The starting design was an 86-residue minibinder that rested its first and third helices against a mostly helical face of the target, a hemerythrin-like domain-containing protein from Bacteroidota. Every structure and binding outcome described here was predicted by computer, and none was measured.

Target sequence: MALKRDEALQPLSRQHHQGLLVSLFLSNGLKKGVASKPMRDFILQFWQDDLLKHFEAEEQVLVPFAKPYAILEPLITRMLLEHQQIVLLINRINNEARAEQLETIKEFADKLEQHIRFEERELFEQMQISLSAEDMSVLNFAFSAQTEKDFCVRYPDKFWE

Starting binder: QDEEEKRKILKKLKKLIKSQKEQLKKKGFPDFFSSKEFQEFMKDAESSGSSSSSSIKKLLKKAKKFIQKALDALRLIRKQQVLNSQ

Modelled complex:
Amino acid sequence: MALKRDEALQPLSRQHHQGLLVSLFLSNGLKKGVASKPMRDFILQFWQDDLLKHFEAEEQVLVPFAKPYAILEPLITRMLLEHQQIVLLINRINNEARAEQLETIKEFADKLEQHIRFEERELFEQMQISLSAEDMSVLNFAFSAQTEKDFCVRYPDKFWE
Amino acid sequence: QDEEEKRKILKKLKKLIKSQKEQLKKKGFPDFFSSKEFQEFMKDAESSGSSSSSSIKKLLKKAKKFIQKALDALRLIRKQQVLNSQ
């Protein structure tokens, strides 16, 4: 009896699956002793190609529909805070000296996974309960039905293998 | 029926576009949505209650296009702001 994700949110959930793979692959790289540079380059490319537009879609499309529902307010607040925290980690990874990058990479991988699980398990579940069918239809129309190519499949340096 | 559902969707998409316009204004792009094409779209969307089915489909397609353009712009602005911090 697994709940199926509403069609309107499926594009975002597919992007979440890629994010969970990013987190897993970073964790595997850390366990294998991979140098920080290939993992840093991977994170920065993921941000630029996929994660940034994922955050913008959530912030600029989902949030306006969540505002009328008081039950969603604390979940949206948490989402926005965690987006800022993840962006700060990306900024640190981009700017830090190499010696500190492995710790920041670990923090990013852990935070990304926790954040995605929060969005799937709490935010998206409550949105499906709270938003009207009409709101969900508008979201479905606003998000392109076709997802982009899978980031982890496209990325050439498979350091985690 | 199906037409009425599409009109309701178009009305809410118009609200979303207005929200995106305000965000772009706050980010220093008050004239992002100032093209002749956009102005015509907003006028047509405001009168959509009397529009034919094929007109509503065209308006929905245009709304999706404007939403995507705004999202692309907001992504680019944020990308520059995040990675250019001091």

On binder helix 1, Ile9, Leu13 and Leu16 covered a hydrophobic patch formed by the target's Val61, Pro64, Val138 and Phe141, while Lys12 made salt bridges to the target's Glu134 and Asp135. Helix 3 ran from the target's Phe141 past Gln60 to Leu52 and Trp47, with the binder's Arg78 pairing with Glu56 and Glu59 along the way. Each variant was built on the best design so far, the baseline, and compared with it.

The first swap was S19A, in helix 1, where the serine only grazed the target's Pro64. With it, the binder was predicted to bind about as before. Alanine sat more fully against the proline ring, a reasonable nonpolar pairing but apparently too small a gain to matter. The baseline stayed.

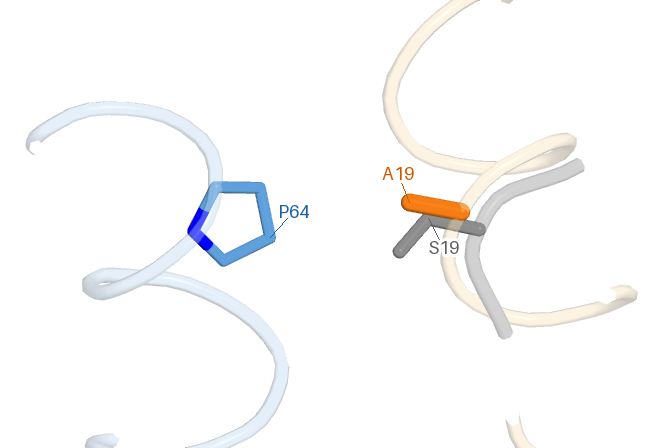
S19A beside the target's Pro64, with the old side chain in gray, the new one in orange and target residues in blue. Throughout, dashed lines are the polar contacts of just the one model drawn; some don't hold up in repeat predictions, and the text doesn't count them.

K61E reversed the charge of a helix 3 lysine that brushed the target's Phe141. It was likely a wash for binding and was not kept. Glutamate made the same glancing contact, which suggested that charge mattered little here.

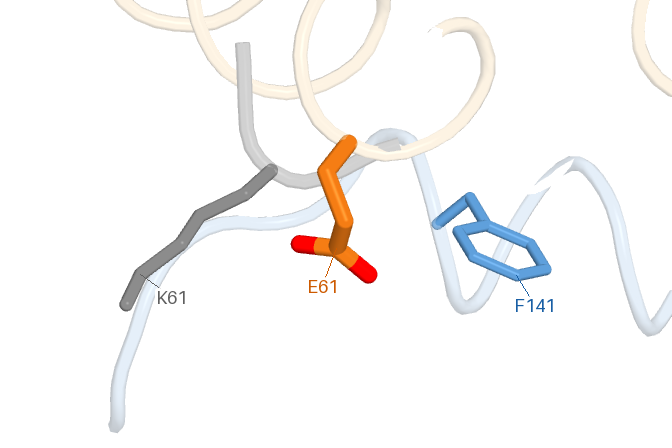
K61E and the target's Phe141.

K12Y replaced the helix 1 lysine that lay across the target's Phe65 and Val138 and paired with Glu134 and Asp135. This variant lost predicted affinity and was dropped. Tyrosine kept the nonpolar contacts and hydrogen bonded to the backbone of the target's Val61, and new hydrogen bonds appeared elsewhere, but both salt bridges were gone. A neutral ring was probably a poor trade for a positive charge next to two carboxylates.

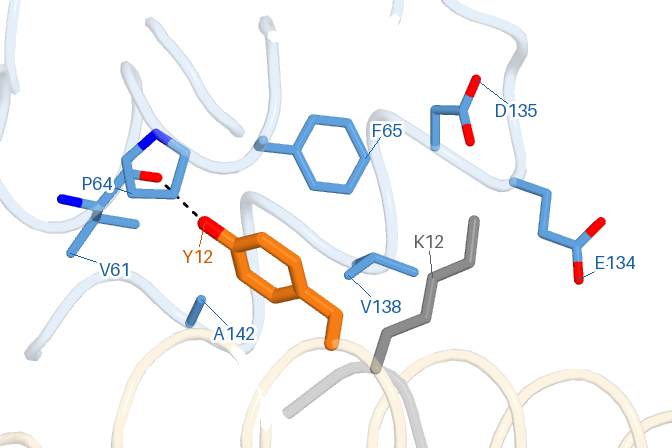
K12Y with the target's Val61, Pro64, Phe65, Glu134, Asp135, Val138 and Ala142.

Next, helix 3 was altered by L71F/R75N/K79I. Leu71 had rested on the target's Gln60 and Val61, Arg75 on Leu52, Lys53 and Glu56, and Lys79 on Gln48 and Leu52. The modelled grip loosened, and the swaps were discarded. The binder could not be placed reliably, so there were no new contacts to interpret. The ring may have been too bulky at 71, but the three swaps could not be separated.

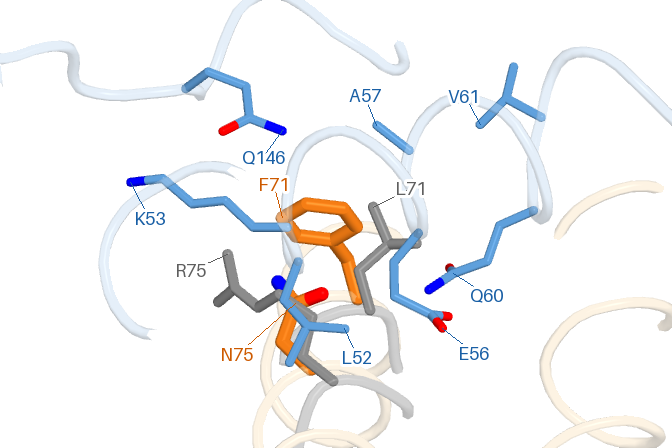
L71F and R75N with the target's Leu52, Lys53, Glu56, Ala57, Gln60, Val61 and Gln146.

Q68D changed a helix 3 glutamine that just reached the target's Ser144. In the prediction it seemed to help, and it became the baseline. Aspartate had no consistent partner on the target, although the binder's Lys64 gained a contact with the target's Ala142. A negative charge might have suited the target's nearby Lys53 or tempered a lysine-rich helix, but the contacts did not explain the gain.

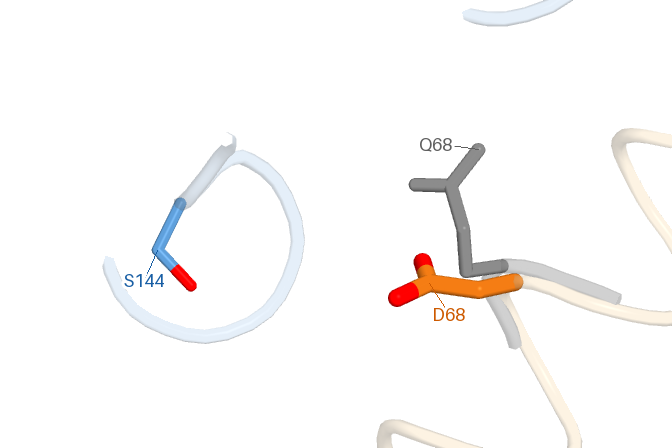
Q68D and the target's Ser144.

K8R, in helix 1, replaced a lysine that by now both leaned on the target's Glu134 and formed a salt bridge with it. Predicted binding was flat against the baseline, so lysine stayed. Arginine made the same contacts, and the binder's Lys12 regained its own bridge to Glu134. Either positive side chain appeared to serve.

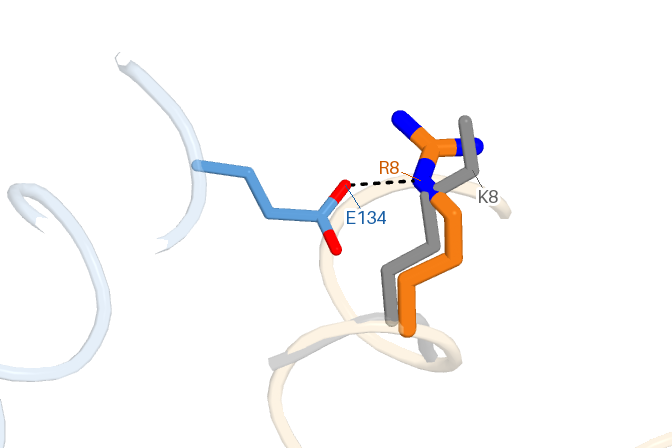
K8R and the target's Glu134.

R75L changed only the helix 3 arginine that spanned the target's Leu52, Lys53 and Glu56. The binder was now expected to bind less readily, and the swap was set aside. Leucine kept the first two contacts but missed Glu56, and the binder's Gln86 lost a hydrogen bond to the target's Asn95. A branched hydrophobic side chain may have fitted poorly among these charged neighbors.

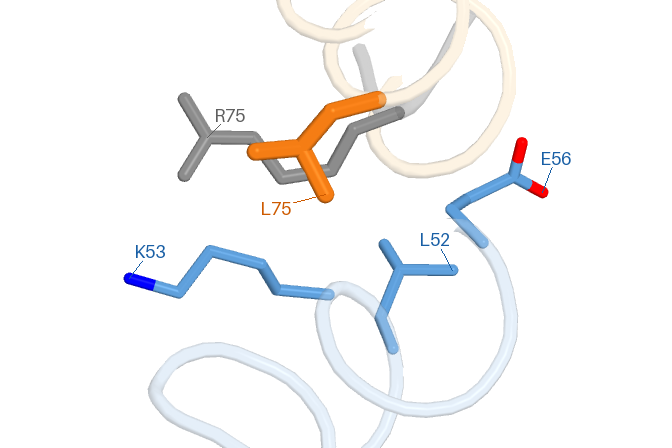
R75L with the target's Leu52, Lys53 and Glu56.

K64Q took the charge off a helix 3 lysine lying against the target's Phe141 and Ala142. It was likely a setback for binding and was not adopted. Glutamine hydrogen bonded to Ser144 and to the backbone of Phe141, while on the binder Ile9 gained contact with Phe141 and Leu13 lost it. The extra hydrogen bonds did not pay off, perhaps because a long polar side chain sat awkwardly at the edge of the hydrophobic patch.

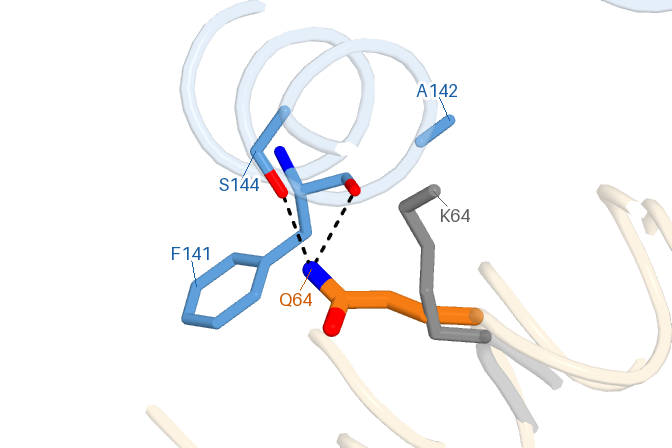
K64Q with the target's Phe141, Ala142 and Ser144.

K61A shortened the helix 3 lysine that skimmed the target's Phe141. The variant kept its predicted affinity, and the baseline was unchanged. Alanine made no lasting contact with the target, so position 61 looked peripheral. The hydrogen bond from the binder's Gln86 to the target's Asn95 vanished here too, making it an unlikely explanation for the R75L result.

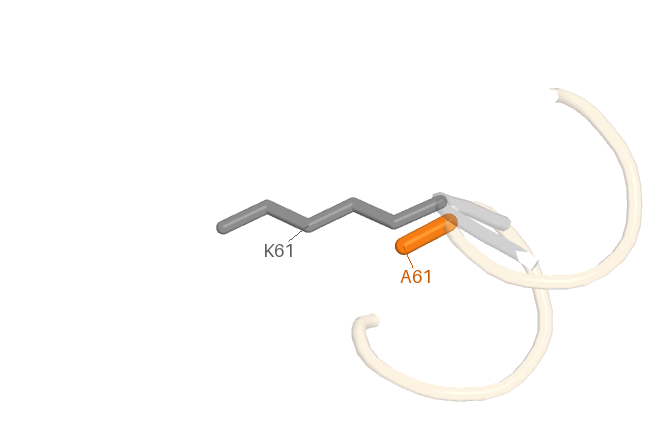
K61A, with no target residue close enough to be drawn.

The binder was then altered by K64A, again at the lysine resting on the target's Phe141 and Ala142. Its modelled grip tightened greatly, and this became the baseline. Alanine sat lightly against those two residues and against Ser144 and Ala145. The binder's Ile9 picked up the target's Ser137 and Phe141, and Lys12 again bridged to Glu134. Since glutamine had also removed the charge and fared worse, the benefit probably came from a small nonpolar side chain letting the helices settle against the target.

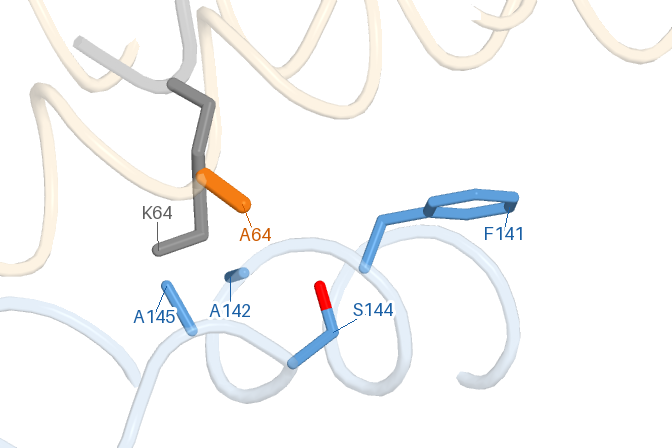
K64A with the target's Phe141, Ala142, Ser144 and Ala145.

K12G/L13F/L60A touched both helices. Lys12 had held the target's Glu134, Asp135 and Val138, Leu13 had met Val138 and Ala142, and Leu60 had lain on Phe141. The change seemed to hurt predicted binding badly and was rejected. Glycine gave up both salt bridges, phenylalanine kept only Val138, and Ala60 still reached Phe141. The binder's Ile9 lost its contacts, and new bridges from its Lys8 and Lys15 did not compensate. Lost charge at 12 fitted the K12Y result, but glycine's weak helix propensity or the repacking at 13 and 60 could also have contributed.

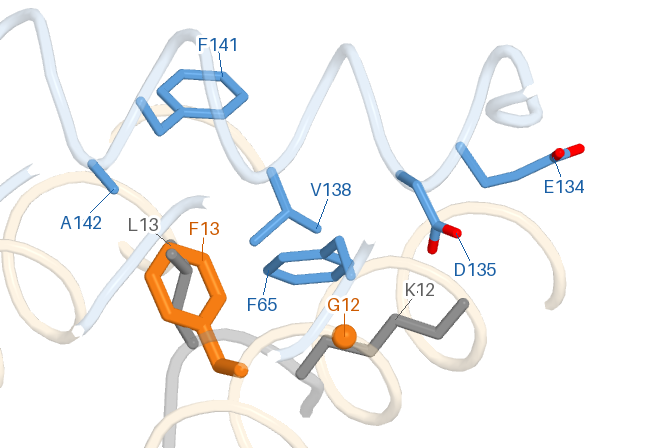
L13F and K12G with the target's Phe65, Glu134, Asp135, Val138, Phe141 and Ala142.

L16F/L71E/L83K replaced three leucines. Leu16 had touched the target's Val61, Leu71 had nestled among Lys53, Glu56, Ala57 and Val61, and Leu83 had grazed Asn94. Computed binding was far down against the baseline, which stood. No trustworthy bound arrangement emerged. A carboxylate at 71, next to Glu56 and two nonpolar residues, was a plausible culprit, though it was never tested alone.

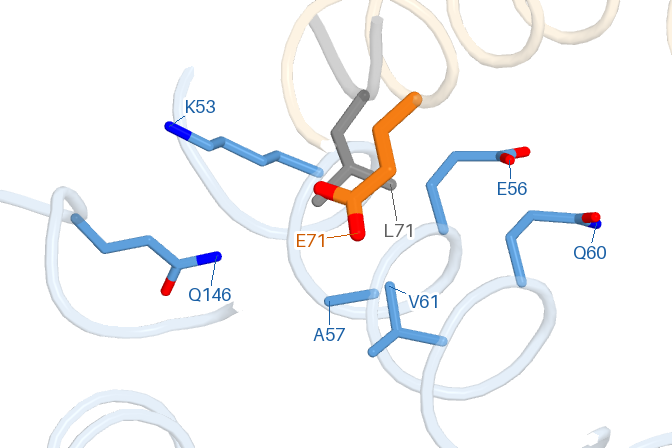
L71E with the target's Lys53, Glu56, Ala57, Gln60, Val61 and Gln146.

Then came I9V/L60F/D68Q. Ile9 had covered the target's Ser137, Val138 and Phe141, and Leu60 also met Phe141. In this baseline Asp68 touched Ala145 and had found a salt bridge to the target's Lys53. The variant was expected to bind much less readily and was dropped. Val9 and Phe60 kept their predecessors' partners, but Gln68 lost the bridge. The binder's Lys12, Leu13 and Leu71 also shed contacts. Undoing the helpful Q68D probably cost something, and the larger ring at 60 may have shifted the fit.

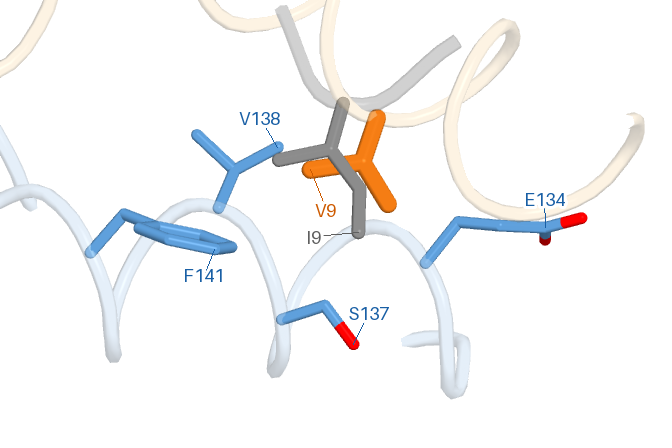
I9V with the target's Glu134, Ser137, Val138 and Phe141.

L74F/R75A/K79N reworked the far part of helix 3. Leu74 had lain on the target's Glu56 and Gln60. Arg75, no longer touching Glu56, had met Leu52, Lys53 and the backbone of Gln48, and Lys79 had reached Trp47, Gln48 and Leu52. The set was likely an improvement in binding and became the baseline. Phe74 and Ala75 kept the contacts with Glu56, Gln60, Leu52 and Lys53, while Asn79 hydrogen bonded to Trp47 and still touched Leu52. The binder's Val82 and Leu83 engaged the target's Asn91 and Asn94 more fully. Shorter, neutral side chains may have let the helix lie closer, with alanine fitting where leucine had not, but the background had changed and no single swap could take the credit.

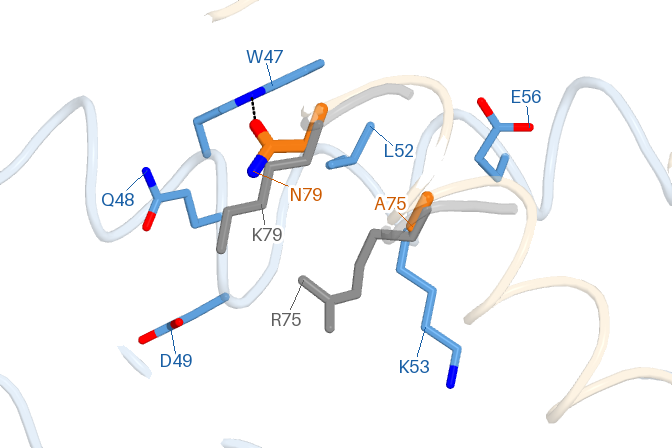
R75A and K79N with the target's Trp47, Gln48, Asp49, Leu52, Lys53 and Glu56.

Q1M/I9A/S53K changed Gln1 at the binder's N-terminus and Ser53 in helix 3, both clear of the target, along with Ile9, which lay on the target's Ser137, Val138 and Phe141. The variant held its predicted affinity and was not carried forward. Ala9 kept only Phe141, Met1 reached that same ring, and the new lysine found no partner. Either position 9 tolerated trimming or methionine made up the difference.

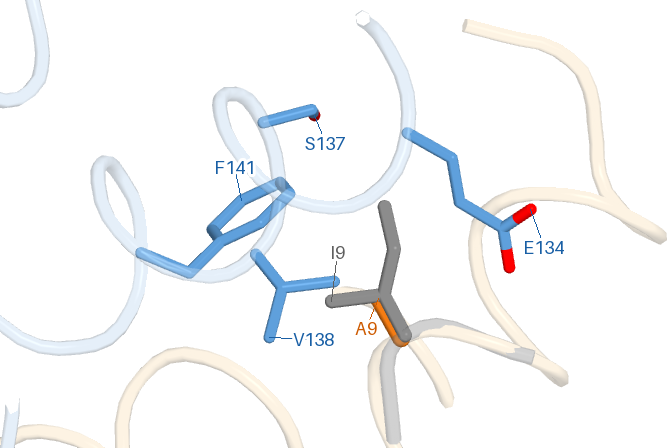
I9A with the target's Glu134, Ser137, Val138 and Phe141.

The best design overall carried K64A/Q68D/L74F/R75A/K79N. It was predicted to bind far better than the start, with a confidently modelled interface.

Final binder: QDEEEKRKILKKLKKLIKSQKEQLKKKGFPDFFSSKEFQEFMKDAESSGSSSSSSIKKLLKKAAKFIDKALDAFALIRNQQVLNSQ

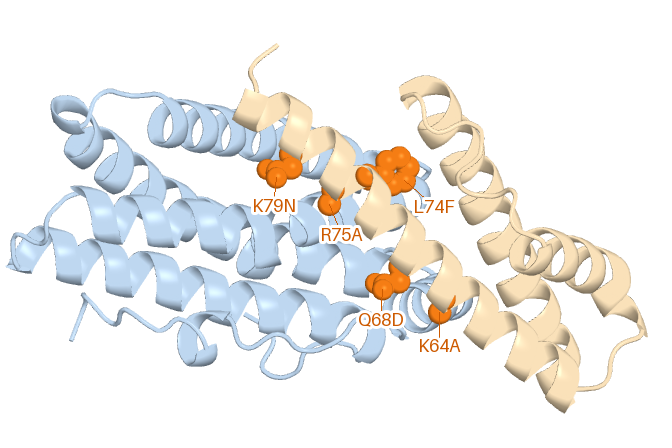
The whole final complex, with the target in pale blue, the binder in pale orange and the side chains that differ from the start as orange spheres.

For this target, the predictions favored a binder with positive side chains at 8 and 12 facing the target's Glu134 and Asp135, and aliphatic ones at 9, 13, 16 and 60 covering Val61, Val138, Phe141 and Ala142. The clearest gain came from a small side chain at 64, beside Phe141. Along the rest of helix 3, the favored design had Asp68 and Asp72 pairing with the target's Lys53, Leu71 against Ala57 and Val61, and the never-varied Arg78 bridging Glu56 and Glu59. Phe74, Ala75 and Asn79 were favored as a group over the stretch from the target's Gln60 to Trp47. Binder positions 19 and 61 were indifferent to the swaps tried.

The predictions argued against losing the charge at 12, a long polar side chain at 64, and leucine at 75. Replacing Leu71 or putting aromatic rings at 13, 16 or 60 also looked risky, though those swaps were only tried in combinations.